# Reading a nanobody's interface with a DUF448 protein

The target is a DUF448 domain-containing protein from Auritidibacter: MGSRLPVRTCIGCRAQQETPNLVRCACDMTADTRFVVVDWQRKLPGRGAWIHPNTQCVRRAVKSGAFHRAFRTRVNAESLRAVEAEFSKVLGELNQGQESGSKI

The starting binder is a nanobody, numbered sequentially along its chain: QVQLQESGGGLVQAGGSLRLSCAASGTSLSRLYAGWYRQAPGKEREFVATISPGGDTDYADSVKGRFTISRDNAKNTVYLQMNSLKPEDTAVYYCAVSVTPNFFASNGPTYWGQGTQVTVSS

Backbone model:
Amino acid sequence: MGSRLPVRTCIGCRAQQETPNLVRCACDMTADTRFVVVDWQRKLPGRGAWIHPNTQCVRRAVKSGAFHRAFRTRVNAESLRAVEAEFSKVLGELNQGQESGSKI
Amino acid sequence: QVQLQESGGGLVQAGGSLRLSCAASGTSLSRLYAGWYRQAPGKEREFVATISPGGDTDYADSVKGRFTISRDNAKNTVYLQMNSLKPEDTAVYYCAVSVTPNFFASNGPTYWGQGTQVTVSS
């Protein structure tokens, strides 16, 4: 088995990356709710959208409607706010030594 | 604020065993990849083992069959059981956590522990 890994496009910045550099989000297309969730375990069924785990890419994807385009449907707006909040929380926890909301 | 507290390192004779622990606080390991890397003097930091949020494990070829990574999410702790230790396993062992399996990804945060020394005498 080779070391080649799947390549996906980040829906935030549109750069192509091997999946070890990205986080998967999933939407259950069988449910009318159209909720988007972060798929940390990469095990959820359905269509996936891939994104760099940084604030800039996540905010850009939410603001630009990239999740709607990636899932080819209008997805639940409340779930997108929850996805953004979850990324912000986890990334903030890991970003030791930098001040959150810091300016110069 | 994340903290990783490593323990279990030390001096051991070849053929012996050690168990490293990495207790995390300030974040939940249930959403994170956890891993062990090591660095010997004069060498680059190298991959040892990783465990995914879903529990899938991966190992460097040099440690397969001898080392086991595991986690206990209730204790927010990841472990490295090291058996059949060899002098070439001597290194500083670093615990790390990341949101992706690539711990060196430029666009995602990875938090590294301070490291614990493992010395295997012949």
């Amino acid at each position: 088995m080779g070391s080649r890994l799947p390549v996906r496009t980040c829906i935030g910045c549109r750069a192509q990356q091997e999946t070890p550099n990205l986080v998967r989000c999933a939407c259950d297309m069988t449910a009318d709710t159209r909720f988007v969730v972060v798929d940390w375990q990469r095990k959820l069924p359905g269509r996936g959208a891939w994104i760099h785990p940084n604030t800039q890419c996540v905010r850009r994807a939410v603001k630009s409607g990239a999740f709607h385009r990636a899932f080819r449907t209008r997805v639940n707006a409340e779930s997108l706010r929850a996805v953004e909040a979850e990324f912000s929380k986890v990334l903030g926890e890991l970003n030791q030594g930098q001040e959150s909301g810091s300016k110069i | 604020q994340v903290q990783l507290q490593e323990s279990g390192g030390g001096l051991v004779q070849a053929g012996g065993s050690l168990r490293l622990s990495c207790a995390a606080s300030g974040t939940s390991l249930s959403r994170l990849y956890a891993g062990w890397y090591r660095q010997a003097p004069g060498k680059e930091r190298e991959f040892v083992a990783t465990i995914s949020p879903g529990g899938d494990t991966d190992y460097a070829d040099s440690v397969k069959g001898r080392f086991t990574i595991s986690r206990d999410n209730a204790k927010n702790t990841v472990y490295l059981q090291m058996n059949s230790l060899k002098p070439e396993d001597t290194a500083v062992y670093y615990c790390a956590v990341s949101v992706t399996p690539n711990f060196f990804a430029s666009n995602g945060p990875t938090y590294w522990g301070q490291g614990t020394q493992v010395t295997v005498s012949s």

All structures and binding effects here come from computer modelling rather than measurement.

## CDR2 and the end of CDR3

What's P53H, in CDR2, likely to do to binding? Likely diminish it. The binder's Pro53 rests against the target's Trp40 and Gln41, whereas histidine keeps only Gln41. Elsewhere, the binder's Ala105 meets the target's Asn21, but its Thr100 loses a hydrogen bond to the backbone of target Pro20. The compact proline ring probably fits the tryptophan better, and the starting design remains the current lead.

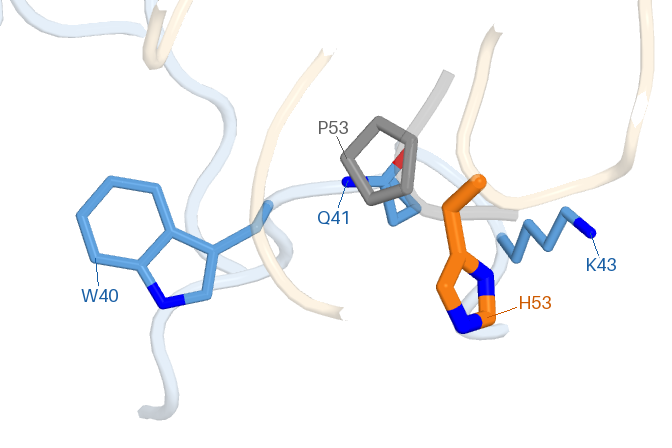
P53H beside the target's Trp40, Gln41 and Lys43, with the old side chain gray, the new one orange and target residues blue. Throughout, dashed lines are the polar contacts of just the one model drawn; the text goes by what most predictions agree on, which may be fewer bonds.

Would Y111F be a predicted gain or loss for binding? Neither one. Tyr111, in CDR3, only grazes the target's Leu94, and phenylalanine settles against Gln98 instead. The hydroxyl seems to contribute little, and the swap is not kept.

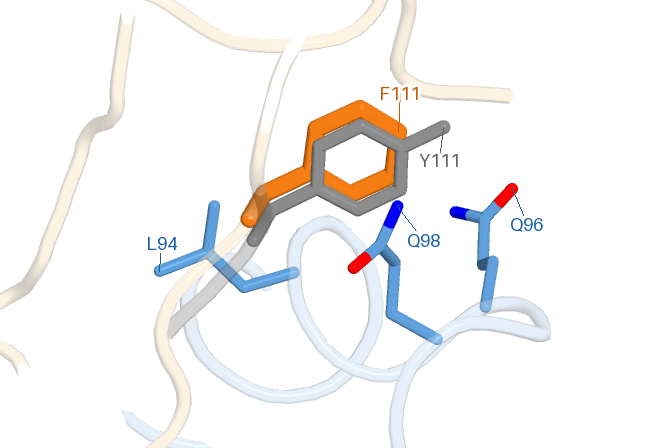
Y111F with the target's Leu94, Gln96 and Gln98.

Is the P109F variant expected to hold onto the target as well as before? No, it holds on less well. Pro109, in CDR3, lies against the target's helical Leu91 and Leu94. Phenylalanine keeps both and adds Asn95, while the binder's Asn107 gains a hydrogen bond to target His52. These added contacts don't explain the loss, though proline may help set the loop's shape.

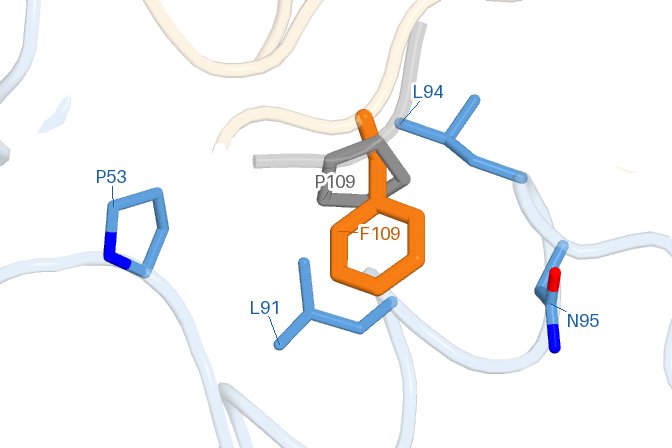
P109F with the target's Pro53, Leu91, Leu94 and Asn95.

## CDR1 and the middle of CDR3

What's Y33K likely to do to binding? Likely diminish it greatly. Tyr33, in CDR1, only brushes the target's Arg42, and the lysine variant cannot be placed reliably on the target. A positive charge near that arginine may be unwelcome, or the aromatic ring may support the binder's own loops.

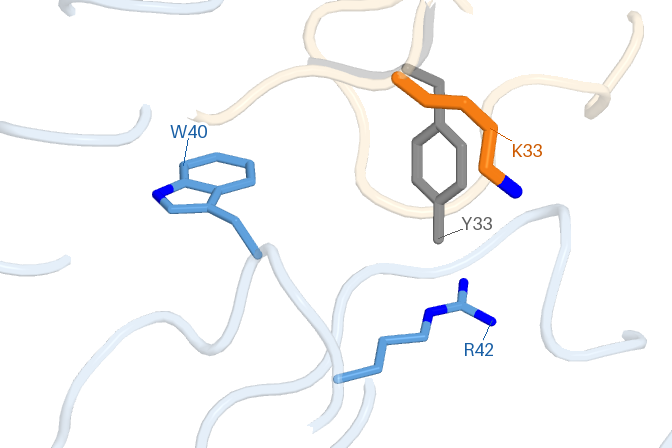
Y33K, overlaid on the earlier pose, with the target's Trp40 and Arg42.

Would R31K/T100E be a gain or a loss? A large predicted loss. Arg31, in CDR1, leans on the target's Trp40 and Val90 and forms a salt bridge with Glu93, despite the like charge of Lys89 nearby. Thr100, in CDR3, hydrogen-bonds to the target's Pro20 backbone and touches Asn21, Leu22 and Pro53. The variant has no trustworthy bound structure. Lysine lacks arginine's flat tip, and glutamate brings charge into a snug site, so either could be responsible.

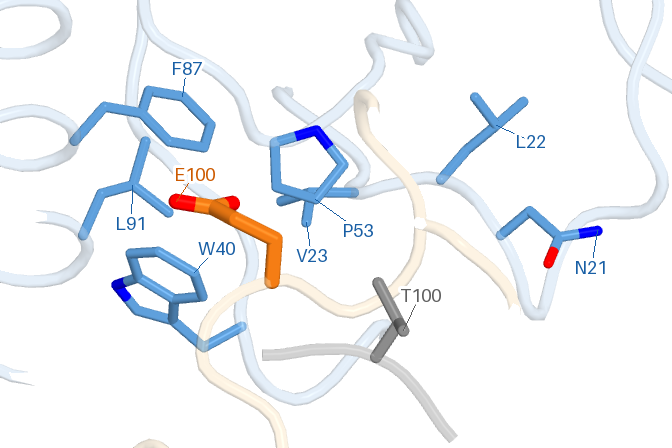
T100E, overlaid on the earlier pose, with the target's Asn21, Leu22, Val23, Trp40, Pro53, Phe87 and Leu91.

Does the N107G variant still hold on as well in the model? Yes, and even better. Asn107, in CDR3, sits against the target's His52, while glycine only skims Pro20, Asn21 and Pro53. Giving up a contact doesn't explain a gain, but glycine's small size and backbone freedom may let the loop settle more comfortably. This variant becomes the current lead.

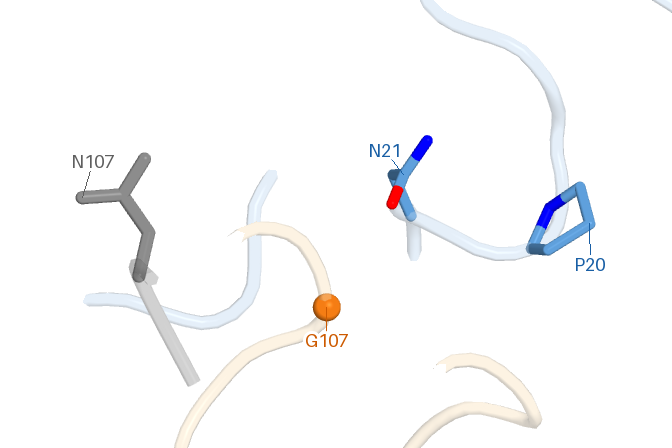
N107G, with the old binder overlaid on the new pose, near the target's Pro20 and Asn21.

What's L32P likely to do to binding? Likely weaken it sharply. Leu32, in CDR1, makes a hydrophobic contact with the target's Leu94, and with proline the model finds no convincing arrangement. Proline shortens the side chain and restricts the backbone, either of which could disturb that pairing.

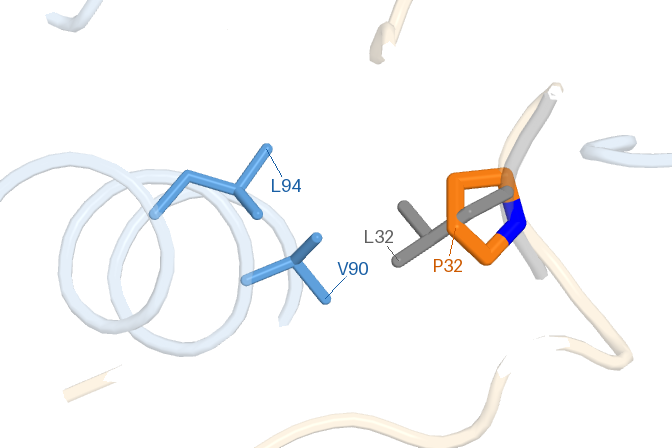
L32P, overlaid on the earlier pose, with the target's Val90 and Leu94.

Would S106H be a gain or a loss? The prediction is a loss. In the current lead, Ser106 of CDR3 hydrogen-bonds to the target's Asn21, which histidine hardly reaches. The larger ring presumably cannot put a polar atom where the small hydroxyl sits.

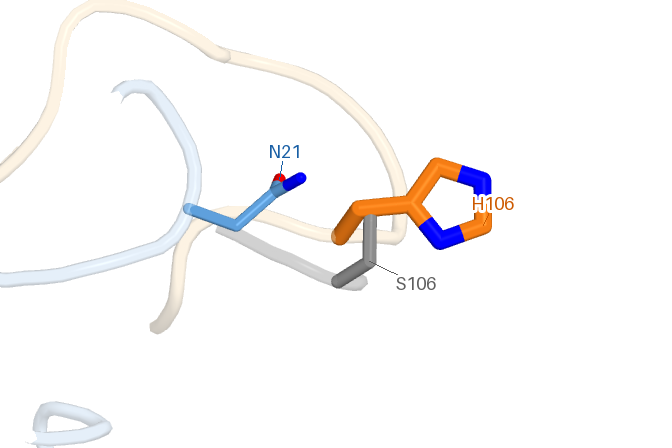
S106H beside the target's Asn21.

Is the V99S variant expected to hold on as well as before? No, far less well. Val99, in CDR3, nestles among the target's Trp40, Pro53 and Leu91, and the serine variant has no dependable placement. A small polar group would probably leave this hydrophobic patch poorly filled, with no good partner for its hydroxyl.

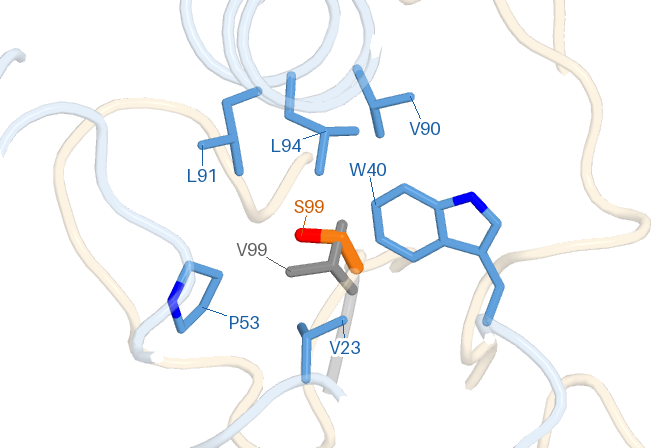
V99S, overlaid on the earlier pose, with the target's Val23, Trp40, Pro53, Val90, Leu91 and Leu94.

What's T27H/L32M likely to do to binding? Likely diminish it a great deal. Both CDR1 residues face the target's helix: Thr27 touches and hydrogen-bonds to Glu93, and Leu32 meets Leu94. How the variant would sit is uncertain. Histidine may miss the hydrogen bond, or flexible methionine may fit less neatly than leucine, but the two effects cannot be separated.

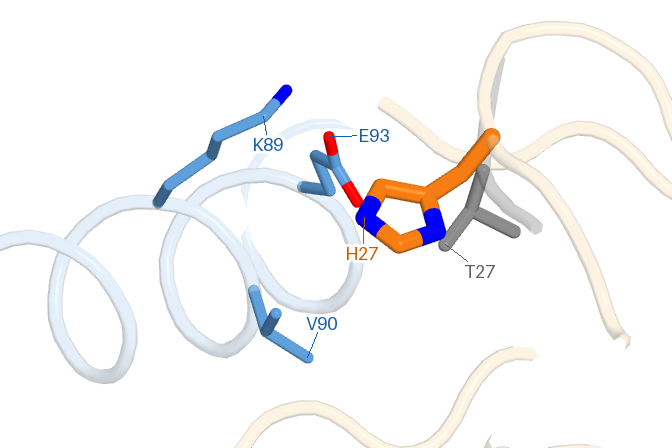
T27H, overlaid on the earlier pose, with the target's Lys89, Val90 and Glu93.

## CDR3 and the neighbouring loops

Would P101G/T110V, both in CDR3, be a gain or a loss? A large predicted gain. Pro101 rests on the target's Pro20, whereas glycine forms a backbone-to-backbone hydrogen bond with it. Thr110 has no steady partner, and valine lightly touches the target's Gln98 and Glu99.

Elsewhere, the binder's Val2 picks up target Leu94, and its Ser30 gains a backbone hydrogen bond to Gln41. Its Gly54 loses one to Lys43, and its Asn102 eases off Pro20. Glycine has the backbone NH that proline lacks, which is an appealing explanation, but neither swap is tested alone. Both join N107G in the current lead.

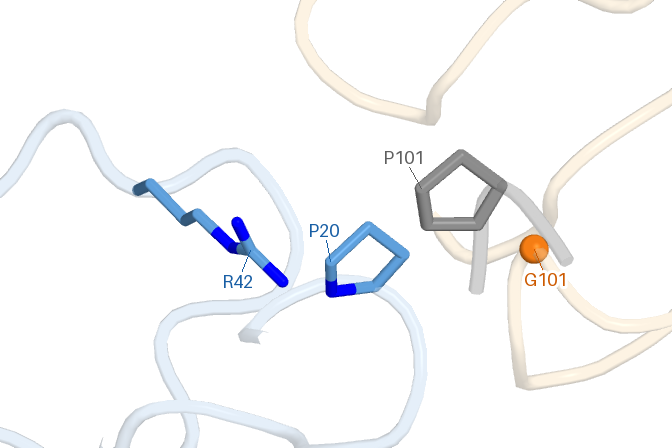
P101G with the target's Pro20 and Arg42.

Does the R31L/T57L variant still hold on as well in the model? No, much less well. The binder's Arg31 now lies on the target's Trp40 and forms its salt bridge with Glu86. Leucine keeps the tryptophan contact but cannot pair with the acid. Position 57, in CDR2, has no steady target contact before or after, so the lost bridge is the likelier cause, though it is not isolated.

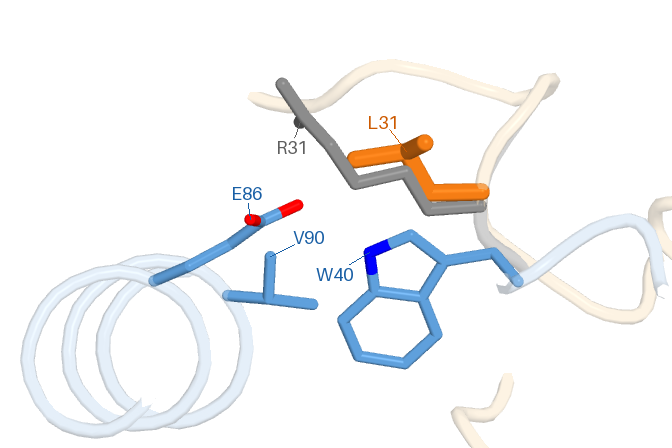
R31L with the target's Trp40, Glu86 and Val90.

What's V97L/V110D likely to do to binding? Likely reduce it severely. These CDR3 valines touch the target only lightly, Val97 at Leu94 and Val110 at Gln98 and Glu99, yet the variant yields no reliable complex. Leucine might crowd the base of the loop, or aspartate might be repelled by the target's Glu99.

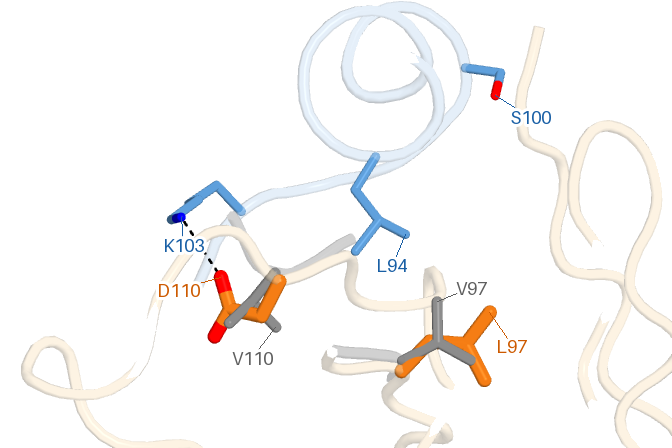
V110D and V97L with the target's Leu94, Ser100 and Lys103.

Would R31L/V97A be a gain or a loss? A heavy loss is predicted. The binder again gives up the arginine that pairs with target Glu86, while alanine trims a side chain that just reaches target Leu94. The model cannot settle on a binding position. Every variant replacing Arg31 fares badly, which suggests that it matters, although each carries a second swap.

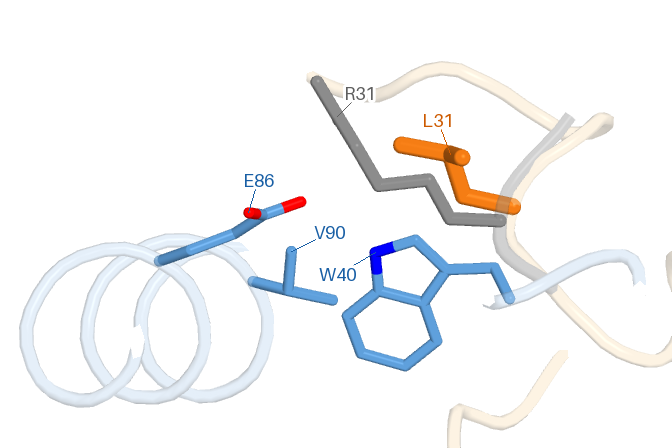
R31L, overlaid on the earlier pose, with the target's Trp40, Glu86 and Val90.

Is the T57M/V110S variant expected to hold on as well as before? No, it holds on less well. Methionine at binder position 57 finds no lasting partner, just like threonine. Serine at 110 grazes the target's Leu94 and Gln98, where valine grazes Gln98 and Glu99. Such faint contacts explain little, though the result fits a preference for a nonpolar residue at 110.

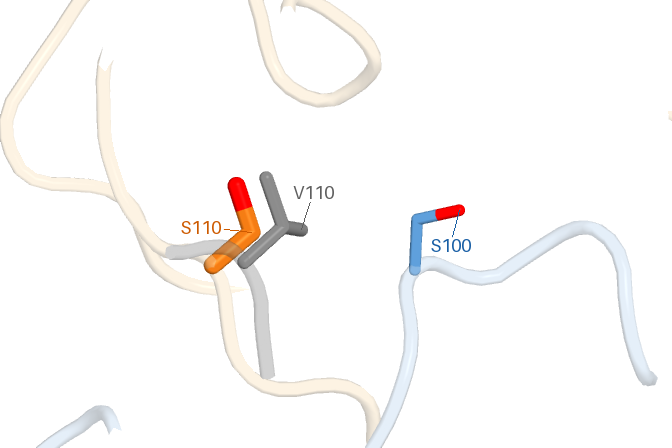
V110S near the target's Ser100.

## The loops facing Trp40 and Asn21

What's P53N likely to do to binding? Likely diminish it greatly. Asparagine in place of the binder's Pro53 keeps touching the target's Trp40 and even hydrogen-bonds to its backbone, but loses Gln41. As with histidine, a polar side chain seems a poor substitute for a rigid ring that covers both residues.

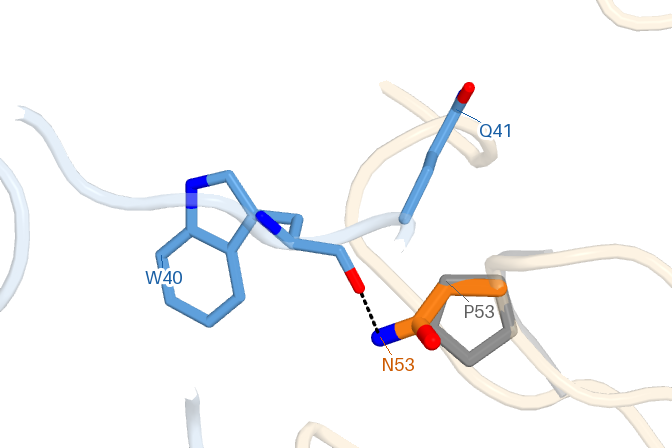
P53N with the target's Trp40 and Gln41.

Would P53E/T100I be a gain or a loss? Modelling points to a large loss. The binder's Pro53 covers the target's Trp40 and Gln41, and its Thr100 sits against the target's Asn21 and Pro53. The variant has no credible docked structure. Losing the proline is costly in both single swaps there and may be enough, so isoleucine's share is unknown.

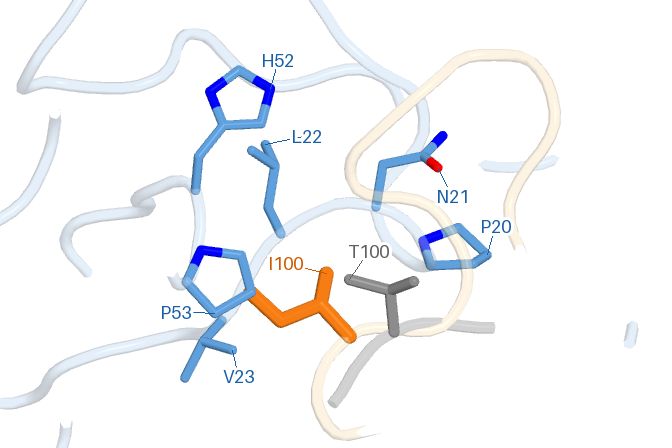
T100I, overlaid on the earlier pose, with the target's Pro20, Asn21, Leu22, Val23, His52 and Pro53.

Does the G26P/N102D variant still hold on as well in the model? No, its grip is weaker. Gly26, in CDR1, skims the target's Glu93, and proline loses that touch. Asn102, in CDR3, brushes the target's Pro20 and Asn21, while aspartate brushes only Asn21. The binder's Val2 gains a backbone-to-backbone hydrogen bond with Glu93, so the contacts give no clear reason for the loss. A stiffer CDR1 or the added charge could contribute.

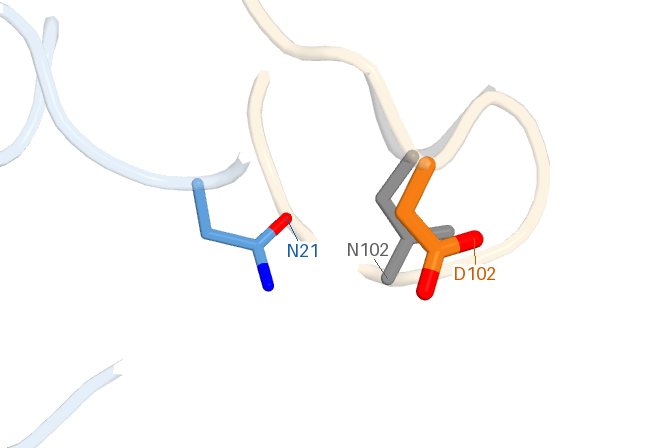
N102D beside the target's Asn21.

## The whole interface

The best design carries P101G/N107G/T110V and is predicted to bind far better than the start, with a confidently modelled interface: QVQLQESGGGLVQAGGSLRLSCAASGTSLSRLYAGWYRQAPGKEREFVATISPGGDTDYADSVKGRFTISRDNAKNTVYLQMNSLKPEDTAVYYCAVSVTGNFFASGGPVYWGQGTQVTVSS

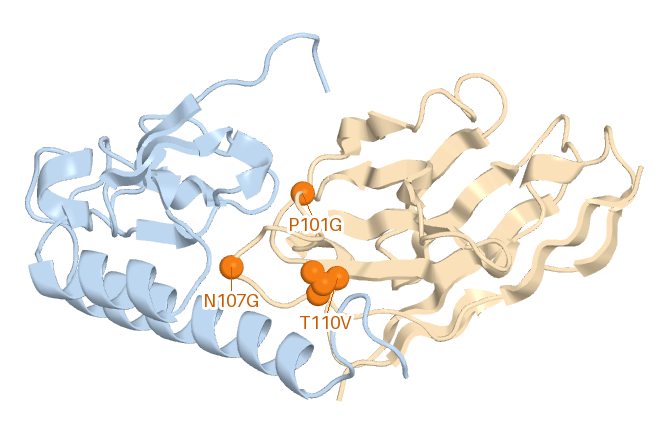
The final complex, with the target pale blue, the binder pale orange and side chains that differ from the start as orange spheres.

What does this target want from a binder? The predictions favor nonpolar side chains on its hydrophobic surface: the binder's Val99 against target Pro53 and Leu91, Leu32 against Leu94, Pro109 against both leucines, and Pro53 against Trp40 and Gln41. Around these, they favor keeping the binder's Arg31 for Trp40 and Glu86, and Thr27 for Glu93, though both are tested only in double swaps.

Near the target's Pro20 and Asn21, the predictions favor small residues on the binder: threonine at 100, serine at 106, glycine at 107, and a glycine at 101 whose backbone can hydrogen-bond, introduced together with Val110. Tyr33 is worth keeping despite its light contact, while 111 accepts tyrosine or phenylalanine.

The predictions disfavor polar replacements at binder positions 53 and 99, proline at 32, lysine at 33, and bulky rings at 106 and 109. An extra contact or hydrogen bond is not enough to improve predicted binding here, and the fit of the whole loop appears to matter more.